User: The target is an HTH HARE-type domain-containing protein from Actinomycetota.

Target sequence: MAEPKPRKRRPHNELKNAMREYLARKGGGPASISEIKDAVYDEVGEAPDSSFRSALQDERYFVRVERGVFRLRD

Starting binder: SEEYEEISEEEFRESVRLTIRMIKWMLEDGDSYEKIYKEVKENYIVEFLIEAALKDPRARRFFIEAYREGVELYPEMREFVEKVLLPLQ

In silico complex, binder last:
């Protein structure tokens, strides 16, 4: 297999939803990008760190606490 | 063949806006332009959109429009966004 198809075709909302669910289970966070990435790996698979970083910029759902650390809004 | 029409215009614009915000924070955190550029190119969605924009004039138009809109929101991003757009001009 030359390339992973999921990284090109998966809607990024799948990633955001997985991260929202994880953070909710932890009481809203806060959590680092590395912790979130590891926690959702079984659900969303391998993805570049920058994909998590950009998705976490969605202020509807996430609040940046500090560099690389996010919590749920509300 | 790989087509970017499967991503709605709204999803495309959202992805660009989120990427520009990521860049803003990385700049404020003191990350180098080289690191930020590498992260943008390696971003799953952005890499895909850049490749489409290089090959498809319709995708190129959406890409340019979305990034110009993002610069209006975050003017400090203009130099970096222009660097991304230069290959498409």
């Amino acid at each position: 297999m030359a390339e992973p198809k999921p990284r090109k075709r998966r809607p990024h909302n799948e990633l955001k939803n997985a991260m929202r669910e994880y953070l909710a289970r932890k009481g809203g966070g806060p959590a680092s990008i590395s912790e979130i990435k590891d926690a959702v790996y079984d659900e969303v698979g391998e993805a570049p760190d920058s994909s998590f970083r950009s998705a976490l910029q969605d202020e509807r759902y996430f609040v940046r606490v500090e560099r690389g650390v996010f919590r749920l809004r509300d | 063949s790989e087509e970017y029409e499967e991503i709605s215009e709204e999803e495309f614009r959202e992805s660009v806006r989120l990427t520009i915000r990521m860049i803003k924070w990385m700049l404020e955190d003191g990350d180098s332009y080289e690191k930020i550029y590498k992260e943008v190119k390696e971003n799953y969605i952005v890499e895909f959109l850049i490749e489409a924009a290089l090959k498809d004039p319709r995708a190129r138009r959406f890409f340019i429009e979305a990034y110009r809109e993002g610069v209006e929101l975050y003017p400090e991003m203009r130099e970096f966004v222009e660097k991304v757009l230069l290959p498409l001009q």

All structures and effects here come from comparing computer models, and none is measured.

The first mutant carries p.Arg21Lys and p.Asp29Glu. Binder Arg21 hydrogen-bonds to the backbone of target Gln57 and forms a salt bridge with Glu59, while binder Asp29 pairs with target Arg64 and touches Arg67. Which way does affinity move?

Advisor: Sharply downward, by prediction, so the starting binder remains the parent sequence, the best so far. The model finds no reliable placement for the mutant. Both charges survive, so side-chain shape or reach probably matters at one or both sites.

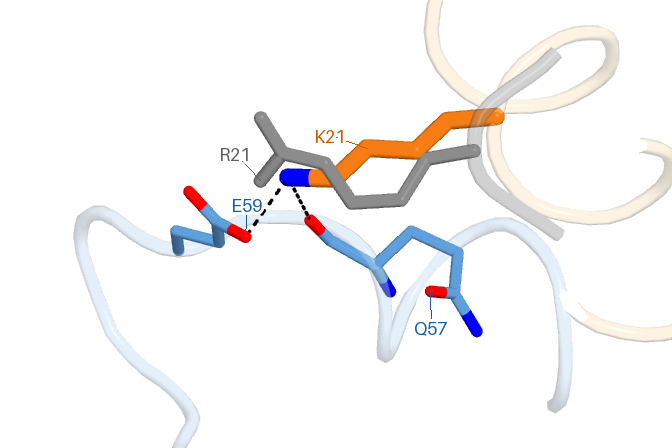
The site of p.Arg21Lys beside target Gln57 and Glu59, with the old side chain gray, the new one orange and target residues blue. Dashes in these pictures mark polar contacts in a single prediction; the text goes by what most predictions agree on, which may be fewer bonds.

User: Leu18, in the binder's first helix, rests against target Gln57 and Asp58. How would p.Leu18Ile fare against the parent sequence?

Advisor: Likely far worse, with no dependable bound arrangement. Isoleucine is similarly hydrophobic but branches nearer the backbone, which suggests that this spot needs leucine's shape.

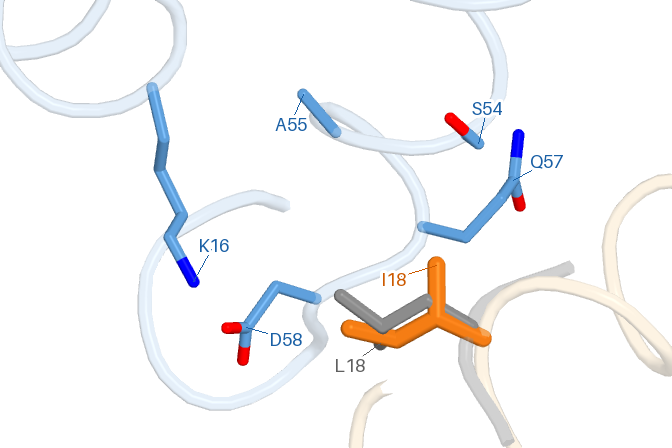
The site of p.Leu18Ile with target Lys16, Ser54, Gln57 and Asp58.

User: Binder Trp25 lies against target Arg64, and binder Leu54 has no lasting target contact. Do p.Trp25Gln and p.Leu54Arg weaken or strengthen the association?

Advisor: They are predicted to strengthen it, and this mutant becomes the parent sequence. Gln25 still lies against Arg64 and adds a hydrogen bond to it, while Arg54 stays out of the interface. An amide oxygen suits arginine's hydrogen-bond donors, a plausible explanation, though neither substitution is tested alone.

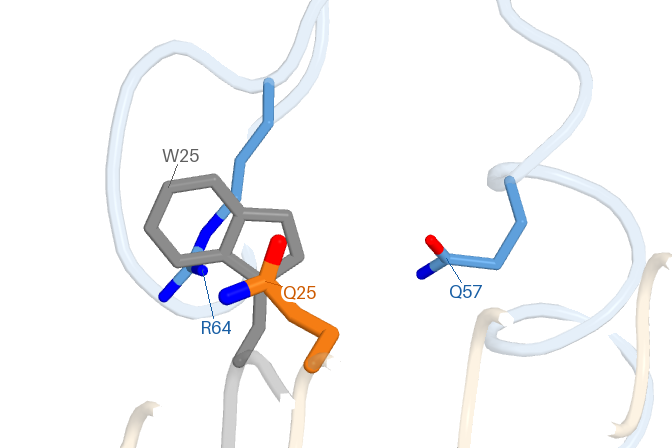
The site of p.Trp25Gln with target Gln57 and Arg64.

User: Asn43, in a binder loop, hydrogen-bonds to target Ser50 and Ser54 and touches Ser51. Would p.Asn43Ala tighten or loosen the grip?

Advisor: Loosen it greatly, the model says. Ala43 has only a backbone hydrogen bond to Ser50. The binder shifts, and its Leu18 and Ile45 leave target His12 and Pro11, respectively. The asparagine amide probably anchors the binder among these serines.

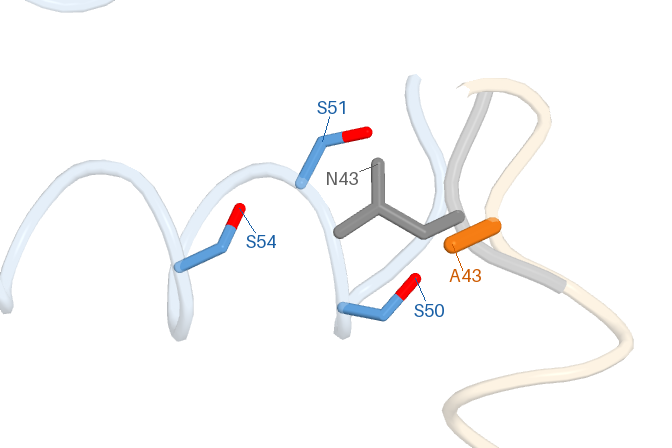
The site of p.Asn43Ala with target Ser50, Ser51 and Ser54.

User: Glu39, in the binder's second helix, touches target Ser50 and forms a salt bridge with Arg53. How is binding affected by p.Glu39Asp?

Advisor: Negatively, in the prediction. Asp39 keeps those contacts, but others vanish, including binder Glu11 with target Asn13 and binder Leu18 with target His12. Perhaps the shorter side chain reaches Arg53 only at a cost to the fit elsewhere.

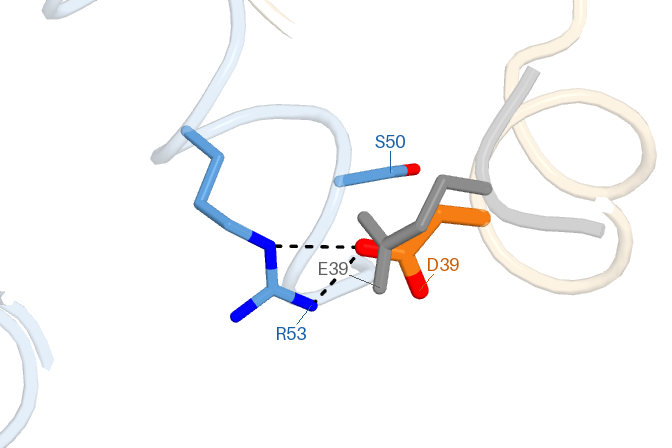
The site of p.Glu39Asp with target Ser50 and Arg53.

User: Binder Glu42 grazes target Pro48, and binder Phe62 has no persistent target contact. Tell me plainly whether p.Glu42Met with p.Phe62Ile helps or harms.

Advisor: It helps predicted binding, and both substitutions join the parent sequence. Met42 also just grazes Pro48, and Ile62 stays off the interface. Elsewhere, binder Glu11 gains a salt bridge with target Arg10. The local contacts explain little, and the credit cannot be divided.

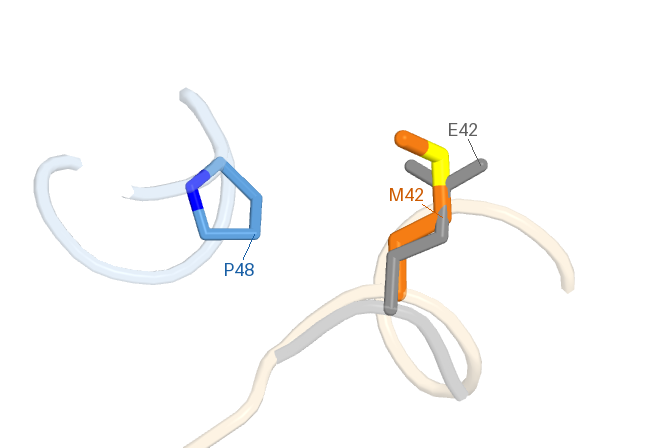
The site of p.Glu42Met with target Pro48.

User: Gly70, in the binder's fourth helix, sits away from the target. Where does affinity go with p.Gly70Ala?

Advisor: Upward in the model, so Ala70 is carried forward. It makes no target contact either, yet binder Arg17 and Arg21 now form salt bridges with target Glu59, and Arg21 again bonds to the Gln57 backbone. Alanine favors helices more than glycine does, so it may steady the fold.

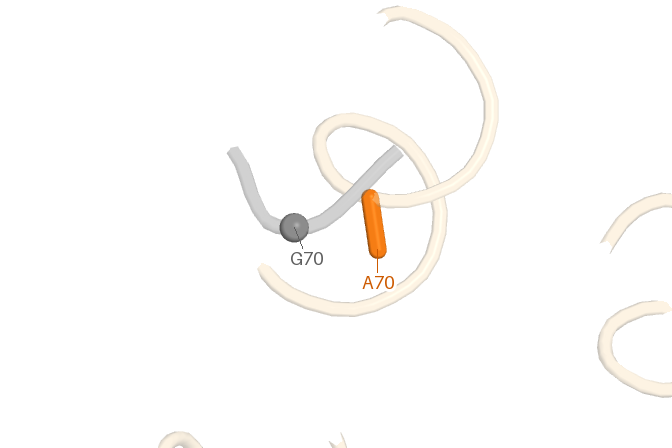
The site of p.Gly70Ala, with no target residue near enough to draw.

User: Binder Glu6 has no regular partner on the target, whereas Glu39 engages target Ser50 and Arg53. How would p.Glu6Ile with p.Glu39Leu compare with the parent sequence?

Advisor: Likely much worse. Ile6 gains a backbone hydrogen bond to target Arg10, and Leu39 lies against target Asp49 and Ser50. However, the Arg53 salt bridge is gone, and binder Met26 also leaves Arg53. Removing the acid from this polar patch is the likelier cause, though Ile6 may contribute.

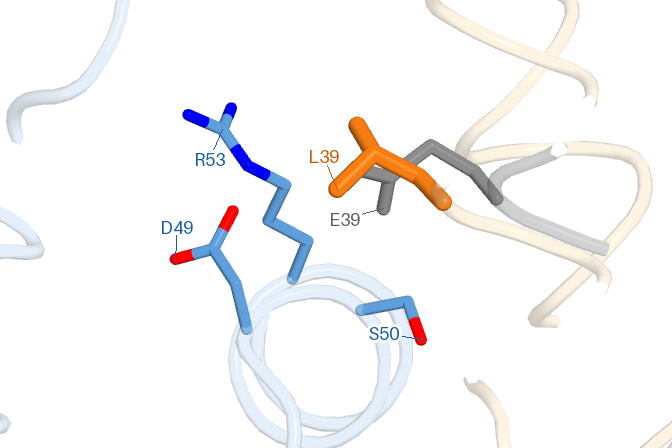
The site of p.Glu39Leu with target Asp49, Ser50 and Arg53.

User: Binder Glu14 pairs with target Arg60 but sits near the like-charged Asp58, and binder Asp31 pairs with target Arg67. Do p.Glu14Gln and p.Asp31Thr weaken or strengthen the association?

Advisor: They are expected to weaken it severely. The neutral replacements only brush those residues, and binder Arg17 also loses target Glu59. The lost salt bridges apparently outweigh any relief from repulsion by Asp58.

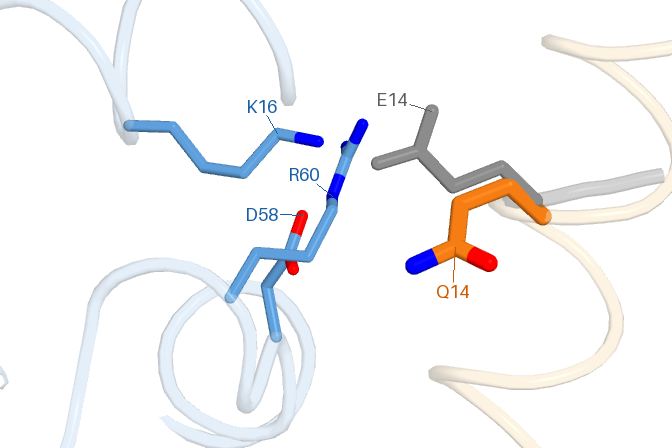
The site of p.Glu14Gln with target Lys16, Asp58 and Arg60.

User: Binder Ile7 makes no consistent target contact, and Asn43 bonds to target Ser50 and Ser54. Would p.Ile7Lys with p.Asn43Lys tighten or loosen the hold?

Advisor: Loosen it considerably, by prediction. Lys7 puts a positive charge near target Arg10, and Lys43 touches Ser50 without hydrogen-bonding. The binder shifts, as it does with Ala43, which again points to the missing amide, although repulsion at Lys7 could add to the loss.

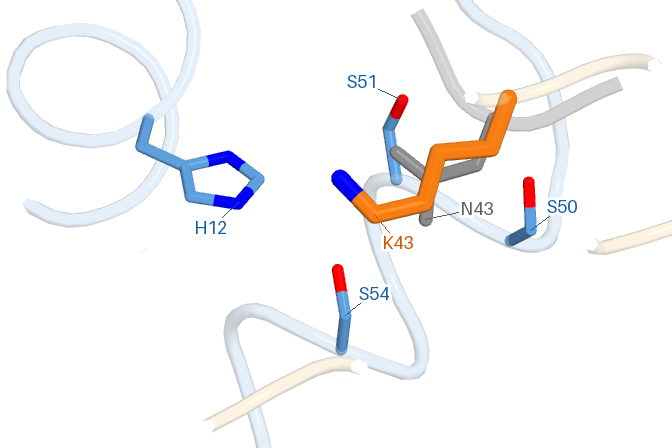
The site of p.Asn43Lys with target His12, Ser50, Ser51 and Ser54.

User: Tyr44, in the binder's third helix, leans on target Pro48 and makes a backbone hydrogen bond with Ser51. What does p.Tyr44Ile do to binding?

Advisor: The modelled effect is strongly negative. Ile44 keeps both contacts, and binder Leu18 loses target His12, which hardly explains so large a drop. A flat aromatic ring may fit against proline better than a branched chain does.

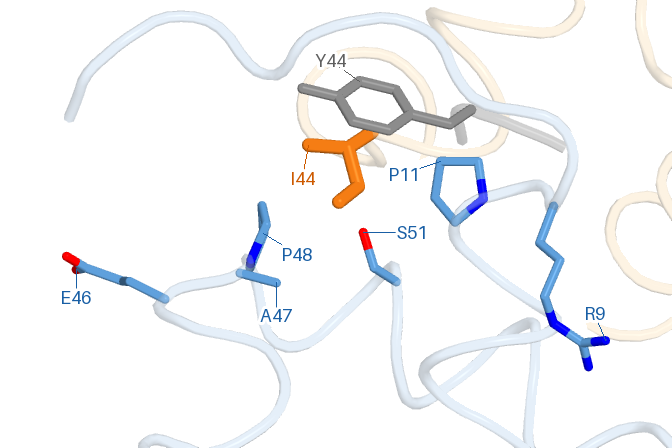
The site of p.Tyr44Ile with target Pro11, Ala47, Pro48 and Ser51.

User: Binder Asp29 engages target Arg64 and Arg67, and binder Val40 skims target Ser50. Do p.Asp29Gln and p.Val40Pro help or harm?

Advisor: They badly harm predicted binding, and no credible complex emerges. Glutamine lacks the charge to pair with Arg64, and proline tends to disrupt a helix, so either could be responsible.

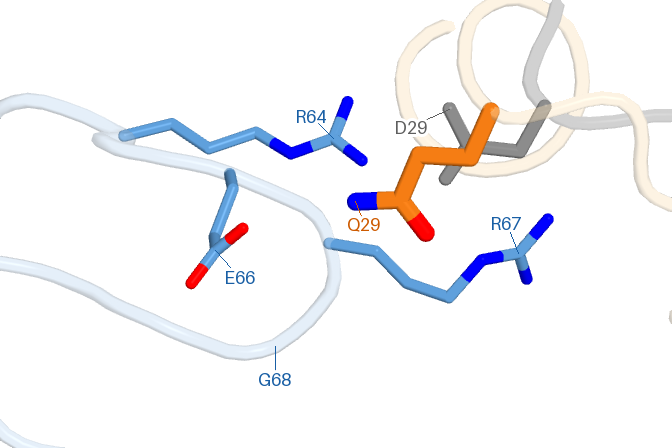
The p.Asp29Gln substitution, overlaid on the earlier design's pose, with target Arg64, Glu66 and Arg67.

User: Binder Leu18 nestles against target His12, Gln57 and Asp58, and binder Arg21 bonds to Gln57 and Glu59. Which way does affinity move with p.Leu18Lys and p.Arg21Leu?

Advisor: Steeply downward in the model, which cannot place the binder with confidence. The pair puts a charge into a close-fitting site and removes one beside Glu59. Both changes plausibly contribute.

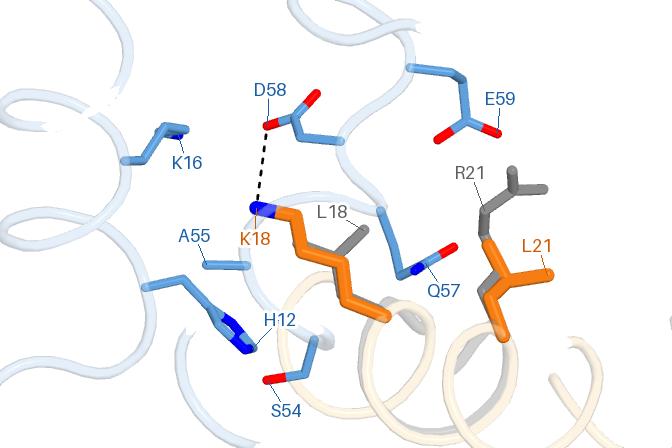
The sites of p.Leu18Lys and p.Arg21Leu with target His12, Gln57, Asp58 and Glu59.

User: Binder Arg21 and Glu39 form salt bridges with target Glu59 and Arg53, respectively. How would a mutant with p.Arg21His and p.Glu39Gln fare?

Advisor: Likely worse than the parent sequence. His21 hydrogen-bonds to target Gln57 and Gln39 to Arg53, but both salt bridges disappear, as does the one from binder Arg17 to Glu59. Neutral hydrogen bonds seem to be only partial replacements.

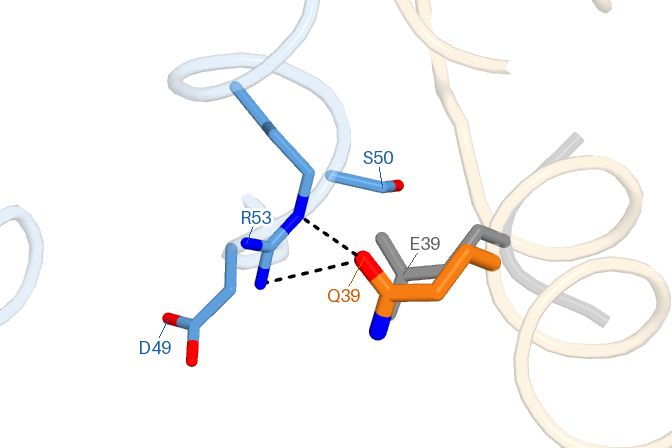
The site of p.Glu39Gln with target Asp49, Ser50 and Arg53.

User: Binder Arg21 also lies along target Gln57, while binder Glu47 has no stable target contact. Do p.Arg21Phe and p.Glu47Asp weaken or strengthen the association?

Advisor: They weaken it, by prediction. Asp47 stays clear of the target. Phe21 still lies along Gln57 but cannot hydrogen-bond, and target Glu59 loses its links to binder positions 17 and 21. The ring probably replaces arginine's bulk without its polar bonds, though it is not tested alone.

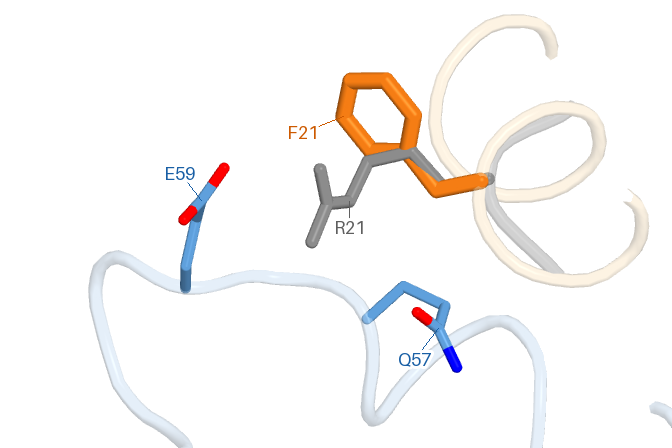
The site of p.Arg21Phe with target Gln57 and Glu59.

User: Binder Asp29 pairs with target Arg64, and binder Ile45 sits against target Pro11 and His12. Would p.Asp29Ser with p.Ile45Leu tighten or loosen the grip?

Advisor: The expected grip is far looser, with no trustworthy bound position. Serine gives up the charge, and leucine reshapes a hydrophobic contact. Every Asp29 replacement ends this way, but each has a companion substitution, so its role remains an inference.

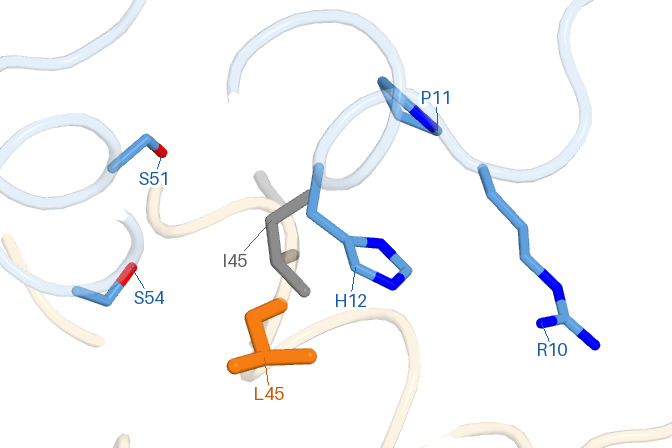
The site of p.Ile45Leu with target Arg10, Pro11, His12 and Ser51.

User: Binder Met42 has only a glancing contact with target Pro48. How does p.Met42Ile affect binding?

Advisor: Negatively, the model suggests. Ile42 sits more fully against Pro48, and binder Tyr4 meets target Lys8, so the contacts do not explain the decline. Isoleucine's branching may suit the end of this helix less well.

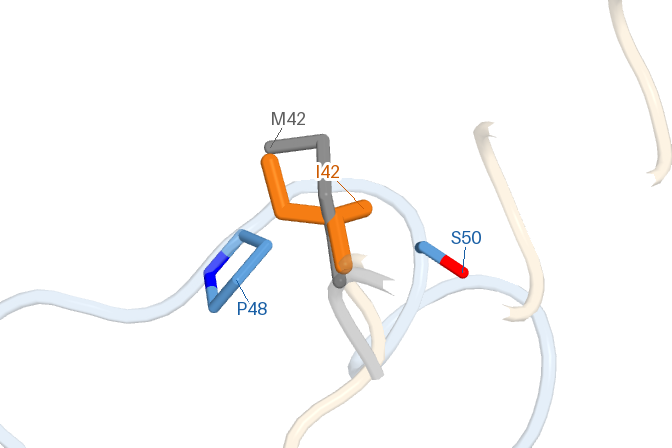
The site of p.Met42Ile with target Pro48 and Ser50.

User: At that same site beside target Pro48, does p.Met42Arg help or harm?

Advisor: It harms computed binding, so Met42 stays. Arg42 only skims Pro48, offering no clear cause. Taken with the glutamate and isoleucine mutants, this hints that an uncharged, unbranched chain fits best.

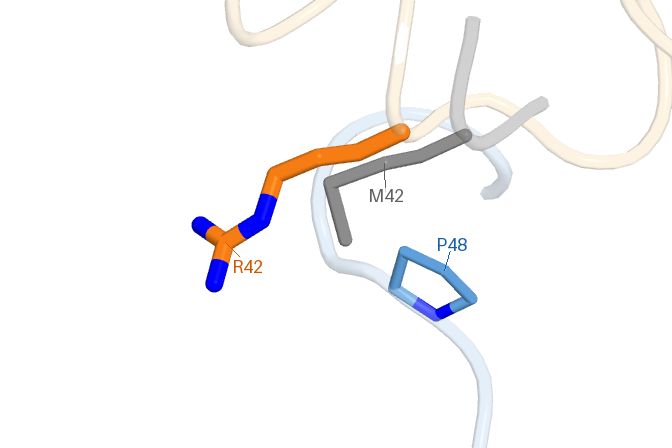
The site of p.Met42Arg with target Pro48.

User: Which design is best overall?

Advisor: The one carrying p.Trp25Gln, p.Glu42Met, p.Leu54Arg, p.Phe62Ile and p.Gly70Ala. It is predicted to bind far better than the starting binder, with a confidently modelled interface.

Final sequence: SEEYEEISEEEFRESVRLTIRMIKQMLEDGDSYEKIYKEVKMNYIVEFLIEAARKDPRARRIFIEAYREAVELYPEMREFVEKVLLPLQ

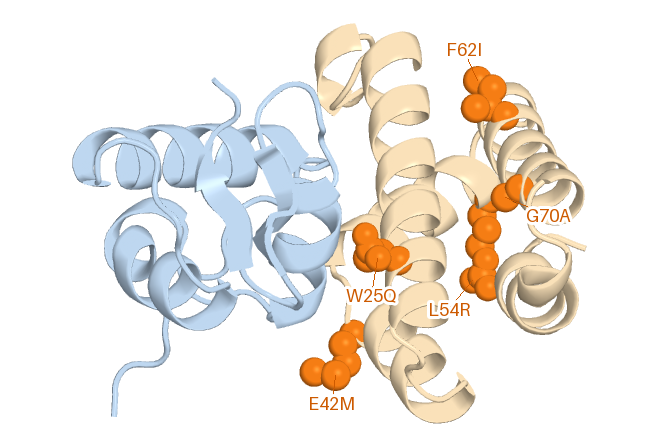
The whole final complex, with the target pale blue, the binder pale orange and side chains that differ from the start as orange spheres.

User: What does this target want from a binder?

Advisor: The predictions favor acids facing its arginines: binder Glu14 at Arg60, Asp29 at Arg64, Asp31 at Arg67 and Glu39 at Arg53. They also favor binder Arg21 against target Gln57 and Glu59, and perhaps Gln25 at target Arg64. Several of these preferences rest on paired substitutions.

Single substitutions give clearer support to the full length of Glu39, the amide of Asn43 between target Ser50 and Ser54, Leu18 against target His12, Gln57 and Asp58, and the ring of Tyr44 on target Pro48. On the binder's periphery and beyond, the models prefer Met42 and helix-friendly Ala70.

The predictions argue against neutralizing the salt bridges, replacing Asn43, or putting isoleucine at binder positions 18, 42 or 44. Even a substitution that preserves charge or hydrophobicity can lower modelled binding here when it changes the side chain's shape.